# Side-chain swaps in a minibinder against a RecB-like putative nuclease

The target was a TM0106 family RecB-like putative nuclease from Cyanophyceae, or possibly one domain of it.

Target sequence: MELYFDIEAEPERNLDYLLGVVVVDHGQKTEKFYGFMAKDPEEEGLIWQEFVQLIQTYPNAPIYHFSEYERETIKRLGKLYGTPPKVREKILEQCFDLHHYVVNHVICPVESYSLKSLASWLGFQWRDAQASGDQSVCWYDNWLTTGDRQFLELILRYNEDDCRATWILKDWLTKFFAARLN

Starting minibinder: NKWGEDGNYELVLIGEVIIPRKDYKKKKRELHKKAMEYDGRPIVFVPPIDKKKIWLIIIVYEERKQ

Predicted structure:
């Protein structure tokens, strides 16, 4: 059982509007994406609670993510929305930052140690090749101004693809460690 | 996936060196440059083994042997 976590945020609104998780069950050979989207900025507390509830069903699963932002956000939202300290600390103990790991422990033949560069080098392809964090913020603003649900779908696709790119990187690192042990 | 189990390449350990931790950043830049020049094949793993020293384990993709 493994979880792959990615956040979409808009700094100017001080808002984390999407908490996305891909849950991988190796025993059942299944995976599922959960996209907790704040369709209204006032829903951040609600999606935070939904995220916490999901993680609590998998208390022994590692939570892989790609940057310090995910850990920082867990700390900030947990305090803001009154999550018990033991619950917050348990979630943080499950976290593993793959970006910190590759920057400190692996030298790869890539132009940068971004998720896009690393996962693309490993053969991963985002469904929307032009998507980015900045594009996601633009889609969120367009959603708020127009009410067009197509922008929400674009954000969810991008976020799920980031989670799956993180999974590809983690899977590759596992095989890299196996080669080291031989 | 070109570099996965289904591909024509496997990871092979080709070298190890231990350097002072203070030299890591410079050595990392040098090895990264060589990796880019070598068609992206060389990969270096740096396990945390010591407060004062870094163990550089050089692993590359090589074509699978018959």
């Amino acid at each position: 059982m493994e979880l792959y976590f990615d956040i979409e945020a808009e700094p100017e609104r001080n808002l984390d509007y999407l908490l996305g998780v891909v849950v991988v069950d190796h025993g059942q050979k299944t995976e599922k994406f959960y996209g907790f989207m704040a369709k209204d900025p006032e829903e951040e507390g609600l999606i935070w609670q939904e995220f916490v509830q999901l993680i609590q069903t998998y208390p022994n699963a590692p939570i892989y993510h790609f940057s310090e932002y995910e850990r920082e956000t867990i700390k900030r939202l947990g305090k803001l929305y009154g999550t018990p300290p033991k619950v917050r600390e348990k979630i943080l103990e499950q976290c593993f930052d793959l970006h910190h790991y590759v920057v400190n422990h692996v030298i790869c033949p890539v132009e940068s140690y971004s998720l896009k560069s690393l996962a693309s080098w490993l053969g991963f392809q985002w469904r929307d090749a032009q998507a980015s964090g900045d594009q996601s913020v633009c889609w969120y603003d367009n959603w708020l101004t127009t009410g067009d649900r197509q922008f929400l779908e674009l954000i969810l696709r991008y976020n799920e693809d980031d989670c799956r790119a993180t999974w590809i990187l983690k899977d590759w690192l596992t095989k890299f460690f196996a080669a080291r042990l031989n | 996936n070109k570099w996965g189990e289904d591909g024509n390449y496997e990871l092979v350990l080709i070298g190890e060196v231990i350097i002072p931790r203070k030299d890591y950043k410079k050595k990392k830049r040098e090895l990264h440059k060589k990796a880019m020049e070598y068609d992206g094949r060389p990969i270096v793993f740096v396990p945390p083994i010591d407060k004062k020293k870094i163990w550089l384990i050089i692993i590359v993709y090589e074509e699978r042997k018959q």

All structures and effects on binding described here were predicted by computer, not measured.

Step 1. Glu5Val replaced a residue in the binder's N-terminal loop that lay against the target's Lys175. The swap came out behind the starting design in the prediction. The variant could not be placed reliably on the target, so its contacts are unknown, but losing a negative charge beside a lysine is a plausible cost.

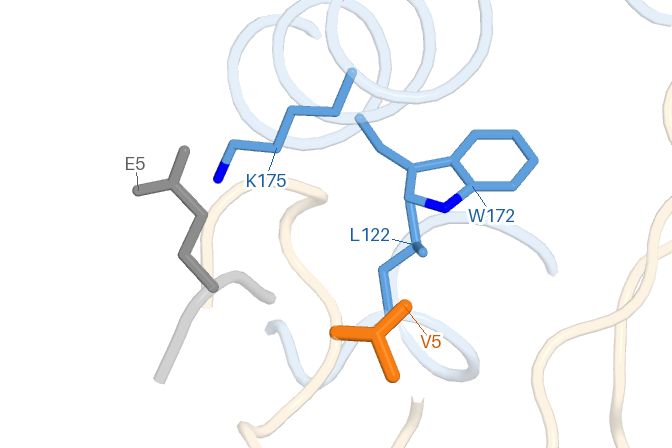
Glu5Val, laid onto the earlier pose near the target's Leu122, Trp172 and Lys175, with the old side chain gray, the new one orange and target residues blue. The close-ups each come from a single predicted structure, whose polar contacts are dashed; only those that persist from model to model count as bonds in the text.

Step 2. Val44Thr altered the binder's second strand, where valine made a backbone hydrogen bond with the target's Ile107 and also packed against it. This was expected to hurt, and no dependable pose emerged. Threonine has nearly the shape of valine, but its hydroxyl may be poorly suited to such a hydrophobic neighbor.

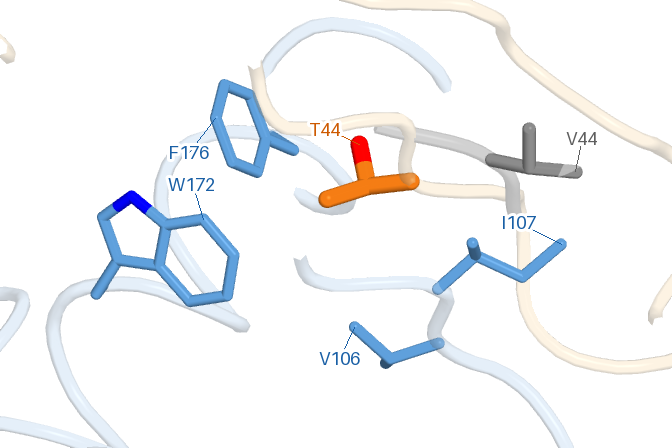
Val44Thr with the target's Val106, Ile107, Trp172 and Phe176.

Step 3. Pro42Met changed a residue on the same strand that only grazed the target's Ile107 and Pro109. The prediction put it far ahead, and it became the best design so far. Methionine made no more contact than proline had, but the binder's Asn1 and Lys2 now settled against the target's Leu122, with Lys2 adding a backbone hydrogen bond. The benefit was probably indirect, perhaps because removing proline's ring let the backbone adjust.

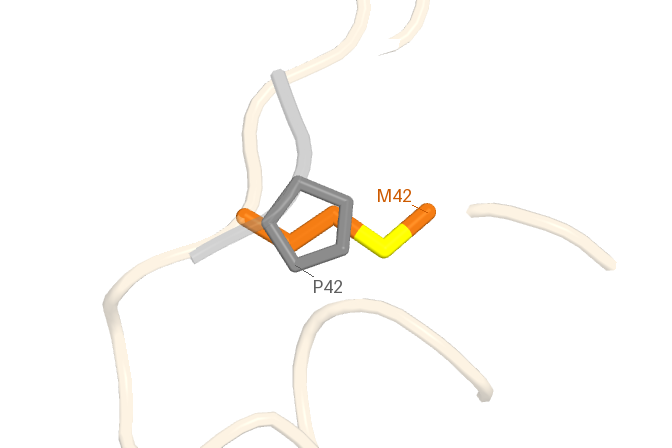
Pro42Met, with no target residue close enough to be drawn.

Step 4. Glu16Lys, Phe45Trp and Tyr61Trp were tried together. Glu16 had no lasting target contact, Phe45 rested on the target's His105 and Phe176, and Tyr61 leaned on Trp121 while hydrogen bonding to Trp172. The trio fell far behind in the prediction. Trp45 reached the target's Tyr101, Phe177 and Arg180 instead, Trp61 merely brushed Trp172, and the binder's Asn1 and Trp3 lost contacts. The larger rings may have fitted poorly, though no single swap can be blamed.

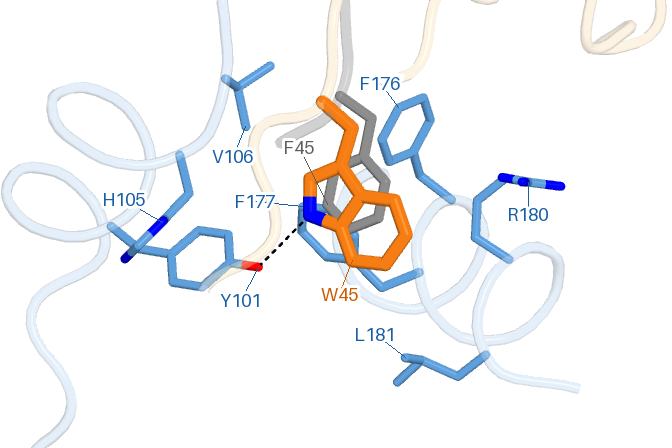
Phe45Trp amid target residues including Tyr101, His105, Phe176, Phe177 and Arg180.

Step 5. Met36Phe changed a residue of the binder's helix that lay across the target loop at Pro109, Val110 and Glu111. It was expected to hurt. Phenylalanine touched the same residues, while the binder's Tyr61 came away from the target's Trp121. A rigid ring may follow this loop less well than flexible methionine.

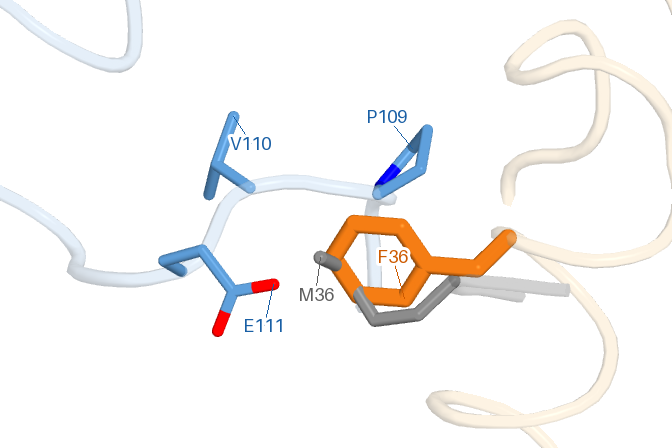
Met36Phe beside the target's Pro109, Val110 and Glu111.

Step 6. Lys2Tyr, Glu5Tyr and Met36Gly came as a set. Lys2 had a backbone hydrogen bond with the target's Leu122 and packed on Leu122 and Gly123, Glu5 just reached Lys175, and Met36 covered Pro109 through Glu111. The prediction left this variant far behind, with no trustworthy pose. Glycine removes a packing side chain and tends to destabilize helices, but either tyrosine could also have contributed.

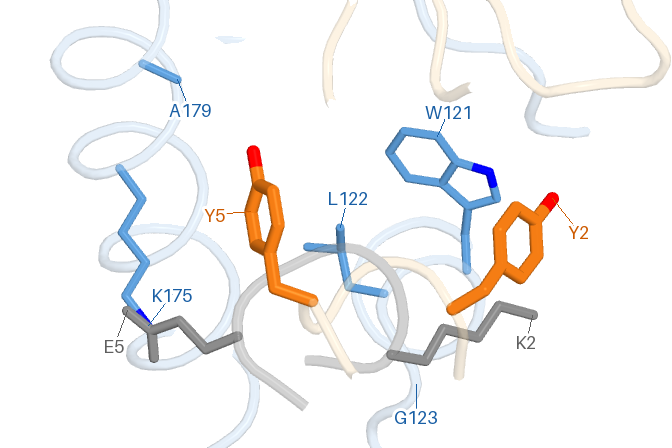
Lys2Tyr and Glu5Tyr with the target's Trp121, Leu122, Gly123, Lys175 and Ala179.

Step 7. Glu16Asp, Ile57Pro and Ile59Thr altered the binder's first and third strands. Of the old residues, only Ile59 held a steady contact, with the target's Phe176. The combination came out behind in the prediction. None of the new residues engaged the target, and the pose shifted: the binder's Arg41 and Glu63 met Trp121 and Trp172, while its Asn1 and Lys2 left Leu122. Proline lacks the backbone NH used in strand pairing, so it is a possible culprit.

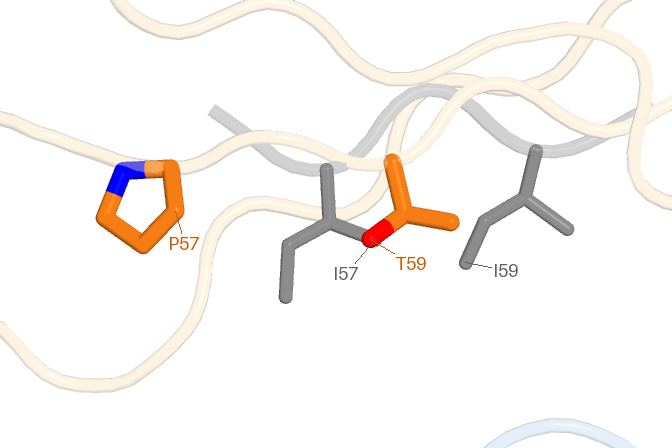
Ile59Thr and Ile57Pro, with the old binder laid onto the new pose and no target residue near enough to draw.

Step 8. Pro48Glu replaced a second-strand residue that sat against the target's His105. The prediction came out about level, so the swap was not kept. Glutamate packed on the same histidine, suggesting that this contact did not require proline.

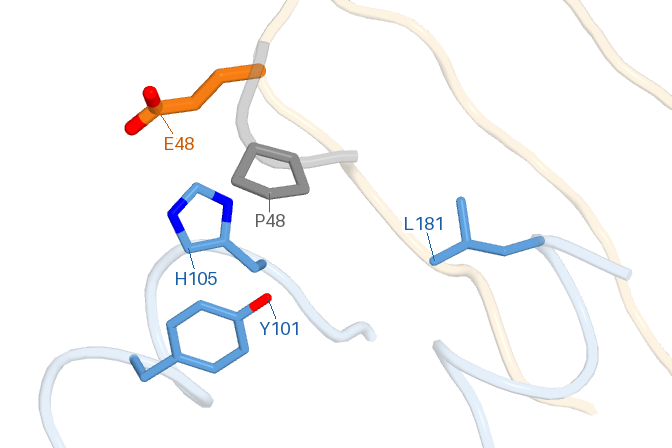
Pro48Glu near the target's Tyr101, His105 and Leu181.

Step 9. His32Asn, Gly40Glu and Val46Ala were combined. His32, in the helix, packed on the target's Ile107 and hydrogen bonded to the backbone of Cys108 and Val110. Gly40 bonded through its backbone to Trp121, and Val46 paired with and packed on His105. Together the swaps were expected to hurt badly. Asn32 kept Ile107 but traded the bonds to the target's backbone for one to Tyr113. Glu40 and Ala46 retained the old contacts, and Glu40 added Pro109. The altered hydrogen bonding may have mattered, as may the loss of glycine's flexibility or valine's bulk.

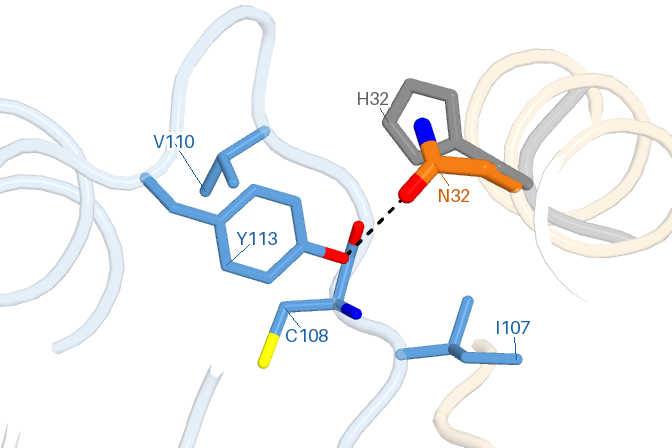
His32Asn with the target's Ile107, Cys108, Val110 and Tyr113.

Step 10. Ala35Asp, Phe45Tyr and Pro48Arg changed residues that touched, respectively, the target's Pro109, His105 with Phe176, and His105. This design landed far behind in the prediction. Asp35 scarcely reached Pro109, Tyr45 exchanged Phe176 for Phe177, and Arg48 held no stable contact. The binder's Leu31 and His32 also stopped packing on Ile107, although its Tyr24 began to. A charge on the helix's hydrophobic face could have loosened it, but that swap was not tested alone.

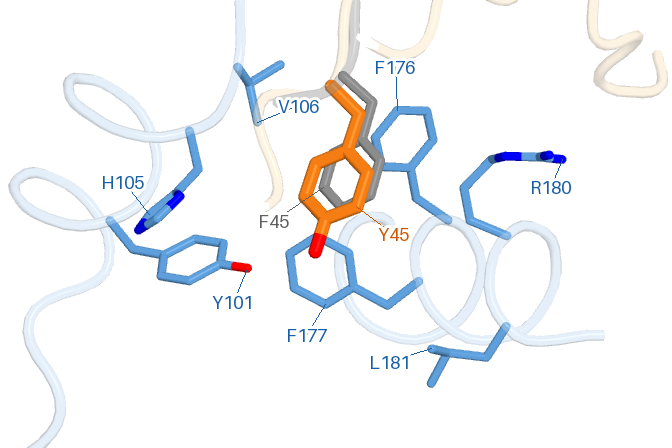
Phe45Tyr among target residues including His105, Val106, Phe176 and Phe177.

Step 11. Leu13Val shortened a first-strand residue with no persistent target contact. It made little difference to the prediction and was set aside. Valine also stayed clear of the target. The backbone bond with the target's Leu122 passed from the binder's Lys2 to Asn1, and Trp3 lost its bond to Trp121, so the N-terminus seemed to have some freedom.

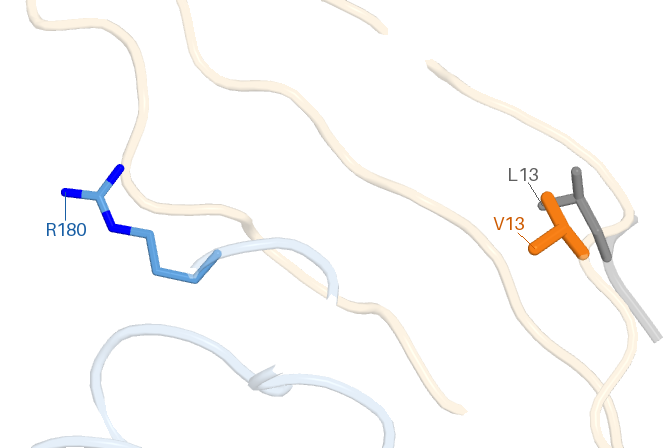
Leu13Val and the target's Arg180.

Step 12. Lys2Ala trimmed the residue that paired with the backbone of the target's Leu122 and lay on Leu122 and Gly123. The prediction placed it behind. Alanine made no steady contact, and the binder's Trp3 and Tyr61 lost contacts around the target's Trp121 and Leu122. Lysine's long side chain probably helped seat the loop, since alanine could in principle have made the same backbone bond.

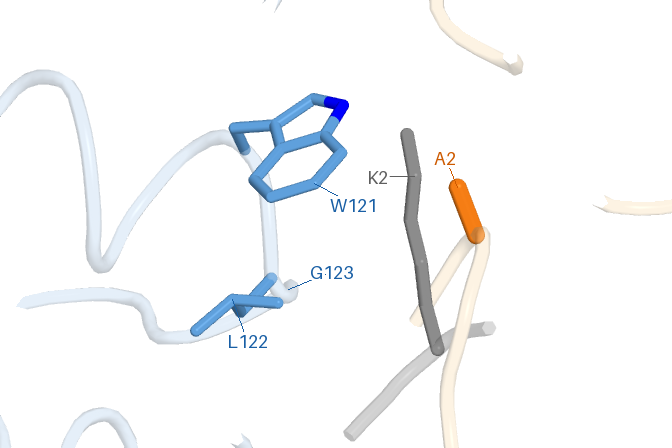
Lys2Ala beside the target's Trp121, Leu122 and Gly123.

Step 13. His32Leu, Ile43His and Phe45Met were made at once. His32 gripped the target loop from Ile107 to Val110, Ile43 lay on Trp121 and Trp172, and Phe45 on His105 and Phe176. The set finished roughly even in the prediction and was not carried forward. Leu32 kept Ile107 without the hydrogen bonds, His43 added Phe176, and Met45 touched Val106, Trp172, Phe176 and Phe177. Other contacts came and went, so wider packing on the target's aromatic residues may have offset the losses.

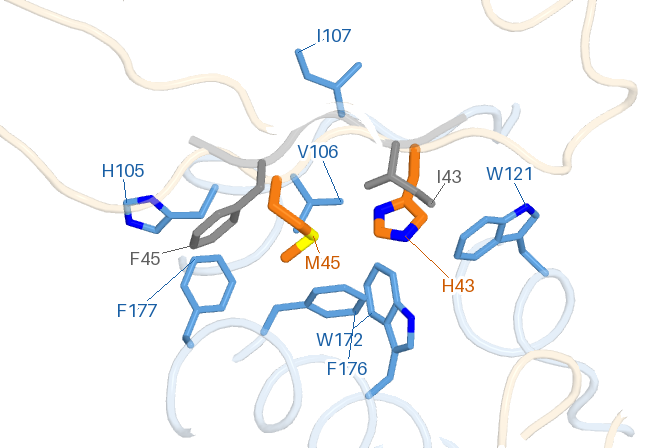
Phe45Met and Ile43His with target residues including Val106, Trp121, Trp172, Phe176 and Phe177.

Step 14. Trp3Tyr replaced a loop residue that packed on the target's Trp121 and Leu122 and hydrogen bonded to the Trp121 backbone. This swap was expected to hurt. Tyrosine found no stable contact, the binder's Lys2 let go of Leu122, and its Tyr61 slipped off Trp121. Tryptophan's broad ring and NH group likely anchored the loop in a way tyrosine could not copy.

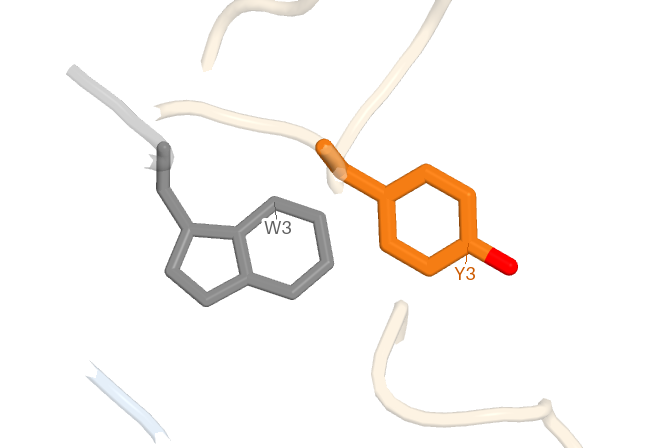
Trp3Tyr, with the old binder laid onto the new pose and no target residue within drawing range.

Step 15. Glu5Asp, Pro47Lys and Ile59Thr were introduced together. Glu5 and Pro47 only skimmed the target's Lys175 and His105, respectively, while Ile59 packed on Phe176. The set came out ahead in the prediction and became the best design so far. Asp5 packed against Lys175 and formed a salt bridge with it, whereas Lys47 and Thr59 had no steady target contact. The binder's Asn1 gained Ile168, and its Val46 gained Ile107 while losing a hydrogen bond to His105. The salt bridge is an appealing explanation, consistent with step 1, but the credit belongs to the group.

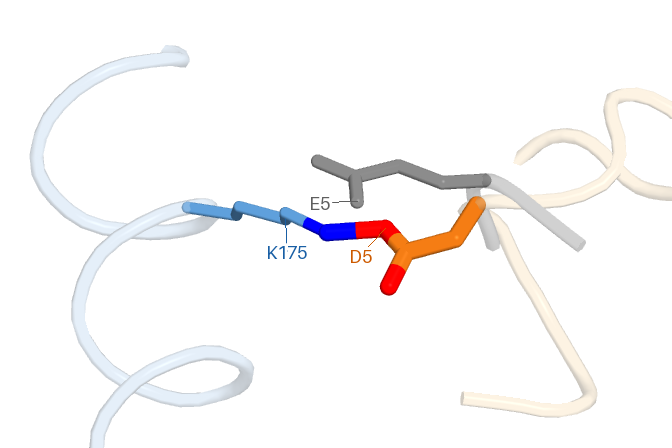
Glu5Asp and the target's Lys175.

Step 16. Leu13Tyr, Gly40Phe and Val44Leu were tested on this new background. Leu13 had no regular target contact, Gly40 bonded through its backbone to the target's Trp121, and Val44 paired with and packed on Ile107. The swaps were expected to hurt greatly, and the model found no convincing pose. All three added bulk, so crowding is possible, although the cause cannot be located.

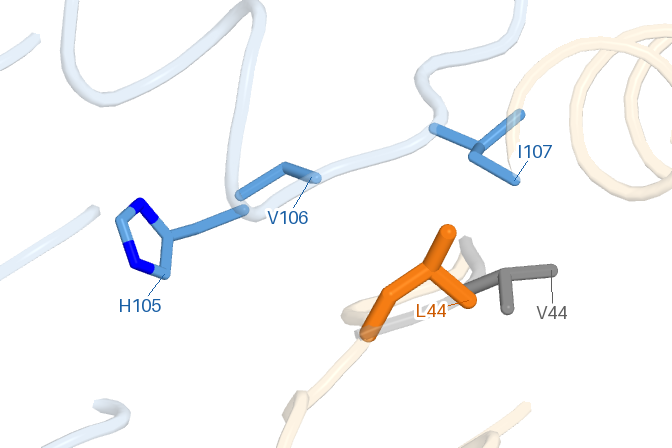
Val44Leu, laid onto the earlier pose beside the target's His105, Val106 and Ile107.

Step 17. Met36Phe was tried again, with methionine still spanning the target's Pro109, Val110 and Glu111. It came out behind in the prediction, as it had before. This time phenylalanine kept Pro109 and Val110 but missed Glu111, again suggesting that a flexible chain suited this surface better.

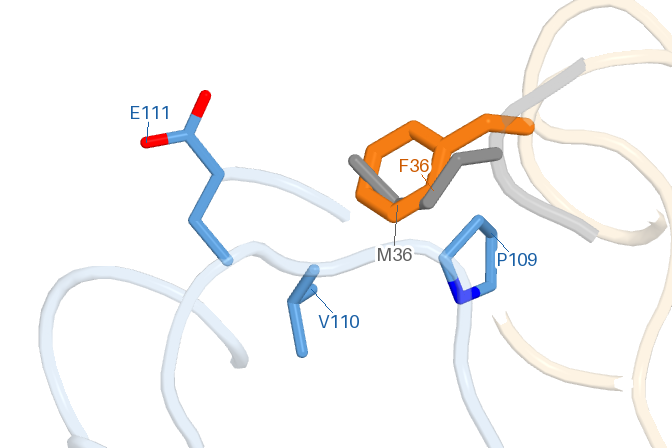
Met36Phe against the target loop of Pro109, Val110 and Glu111.

The best design overall came from step 15 and carried Glu5Asp, Pro42Met, Pro47Lys and Ile59Thr. It came out far ahead of the starting design in the prediction, with a confidently modelled interface.

Final minibinder: NKWGDDGNYELVLIGEVIIPRKDYKKKKRELHKKAMEYDGRMIVFVKPIDKKKIWLIITVYEERKQ

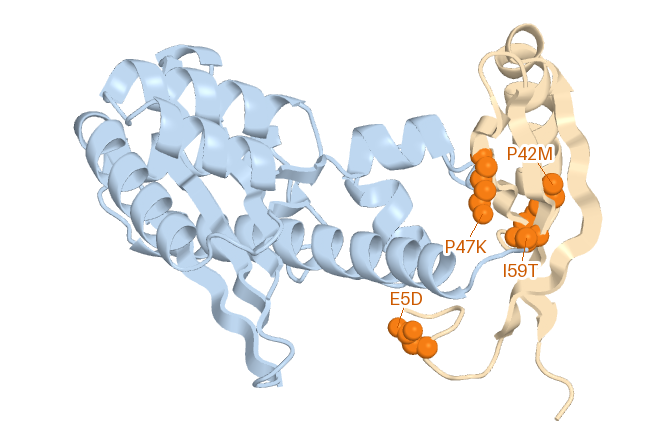
The final complex, with the target pale blue, the binder pale orange and the side chains that differ from the start as orange spheres.

Against this target, the predictions favor a binder strand that pairs with the backbone at His105 and Ile107, here through Val46 and Val44. Hydrophobic side chains of moderate size suit this strand: valine at 44, with Ile43 and Phe45 covering the target's Trp121, Trp172 and Phe176. Methionine is preferred to proline at 42, although it hardly touches the target. Along the target's Ile107 to Glu111 loop, the favored helix offers Lys28, Leu31, His32, a small Ala35 and a flexible Met36, though histidine was replaceable within one combination.

Around the target's Trp121 and Leu122, the predictions favor a long side chain at binder position 2 and tryptophan at 3, supported by Gly40 and Tyr61. They also favor an acidic residue at 5, facing the target's Lys175.

The single swaps expected to hurt, and so best avoided, are Lys2Ala, Trp3Tyr, Glu5Val, Met36Phe and Val44Thr. Larger rings at binder positions 45 and 61, a charge at 35, replacements for Gly40 and proline at 57 also deserve caution, though they appeared only in combinations that came out behind in the prediction.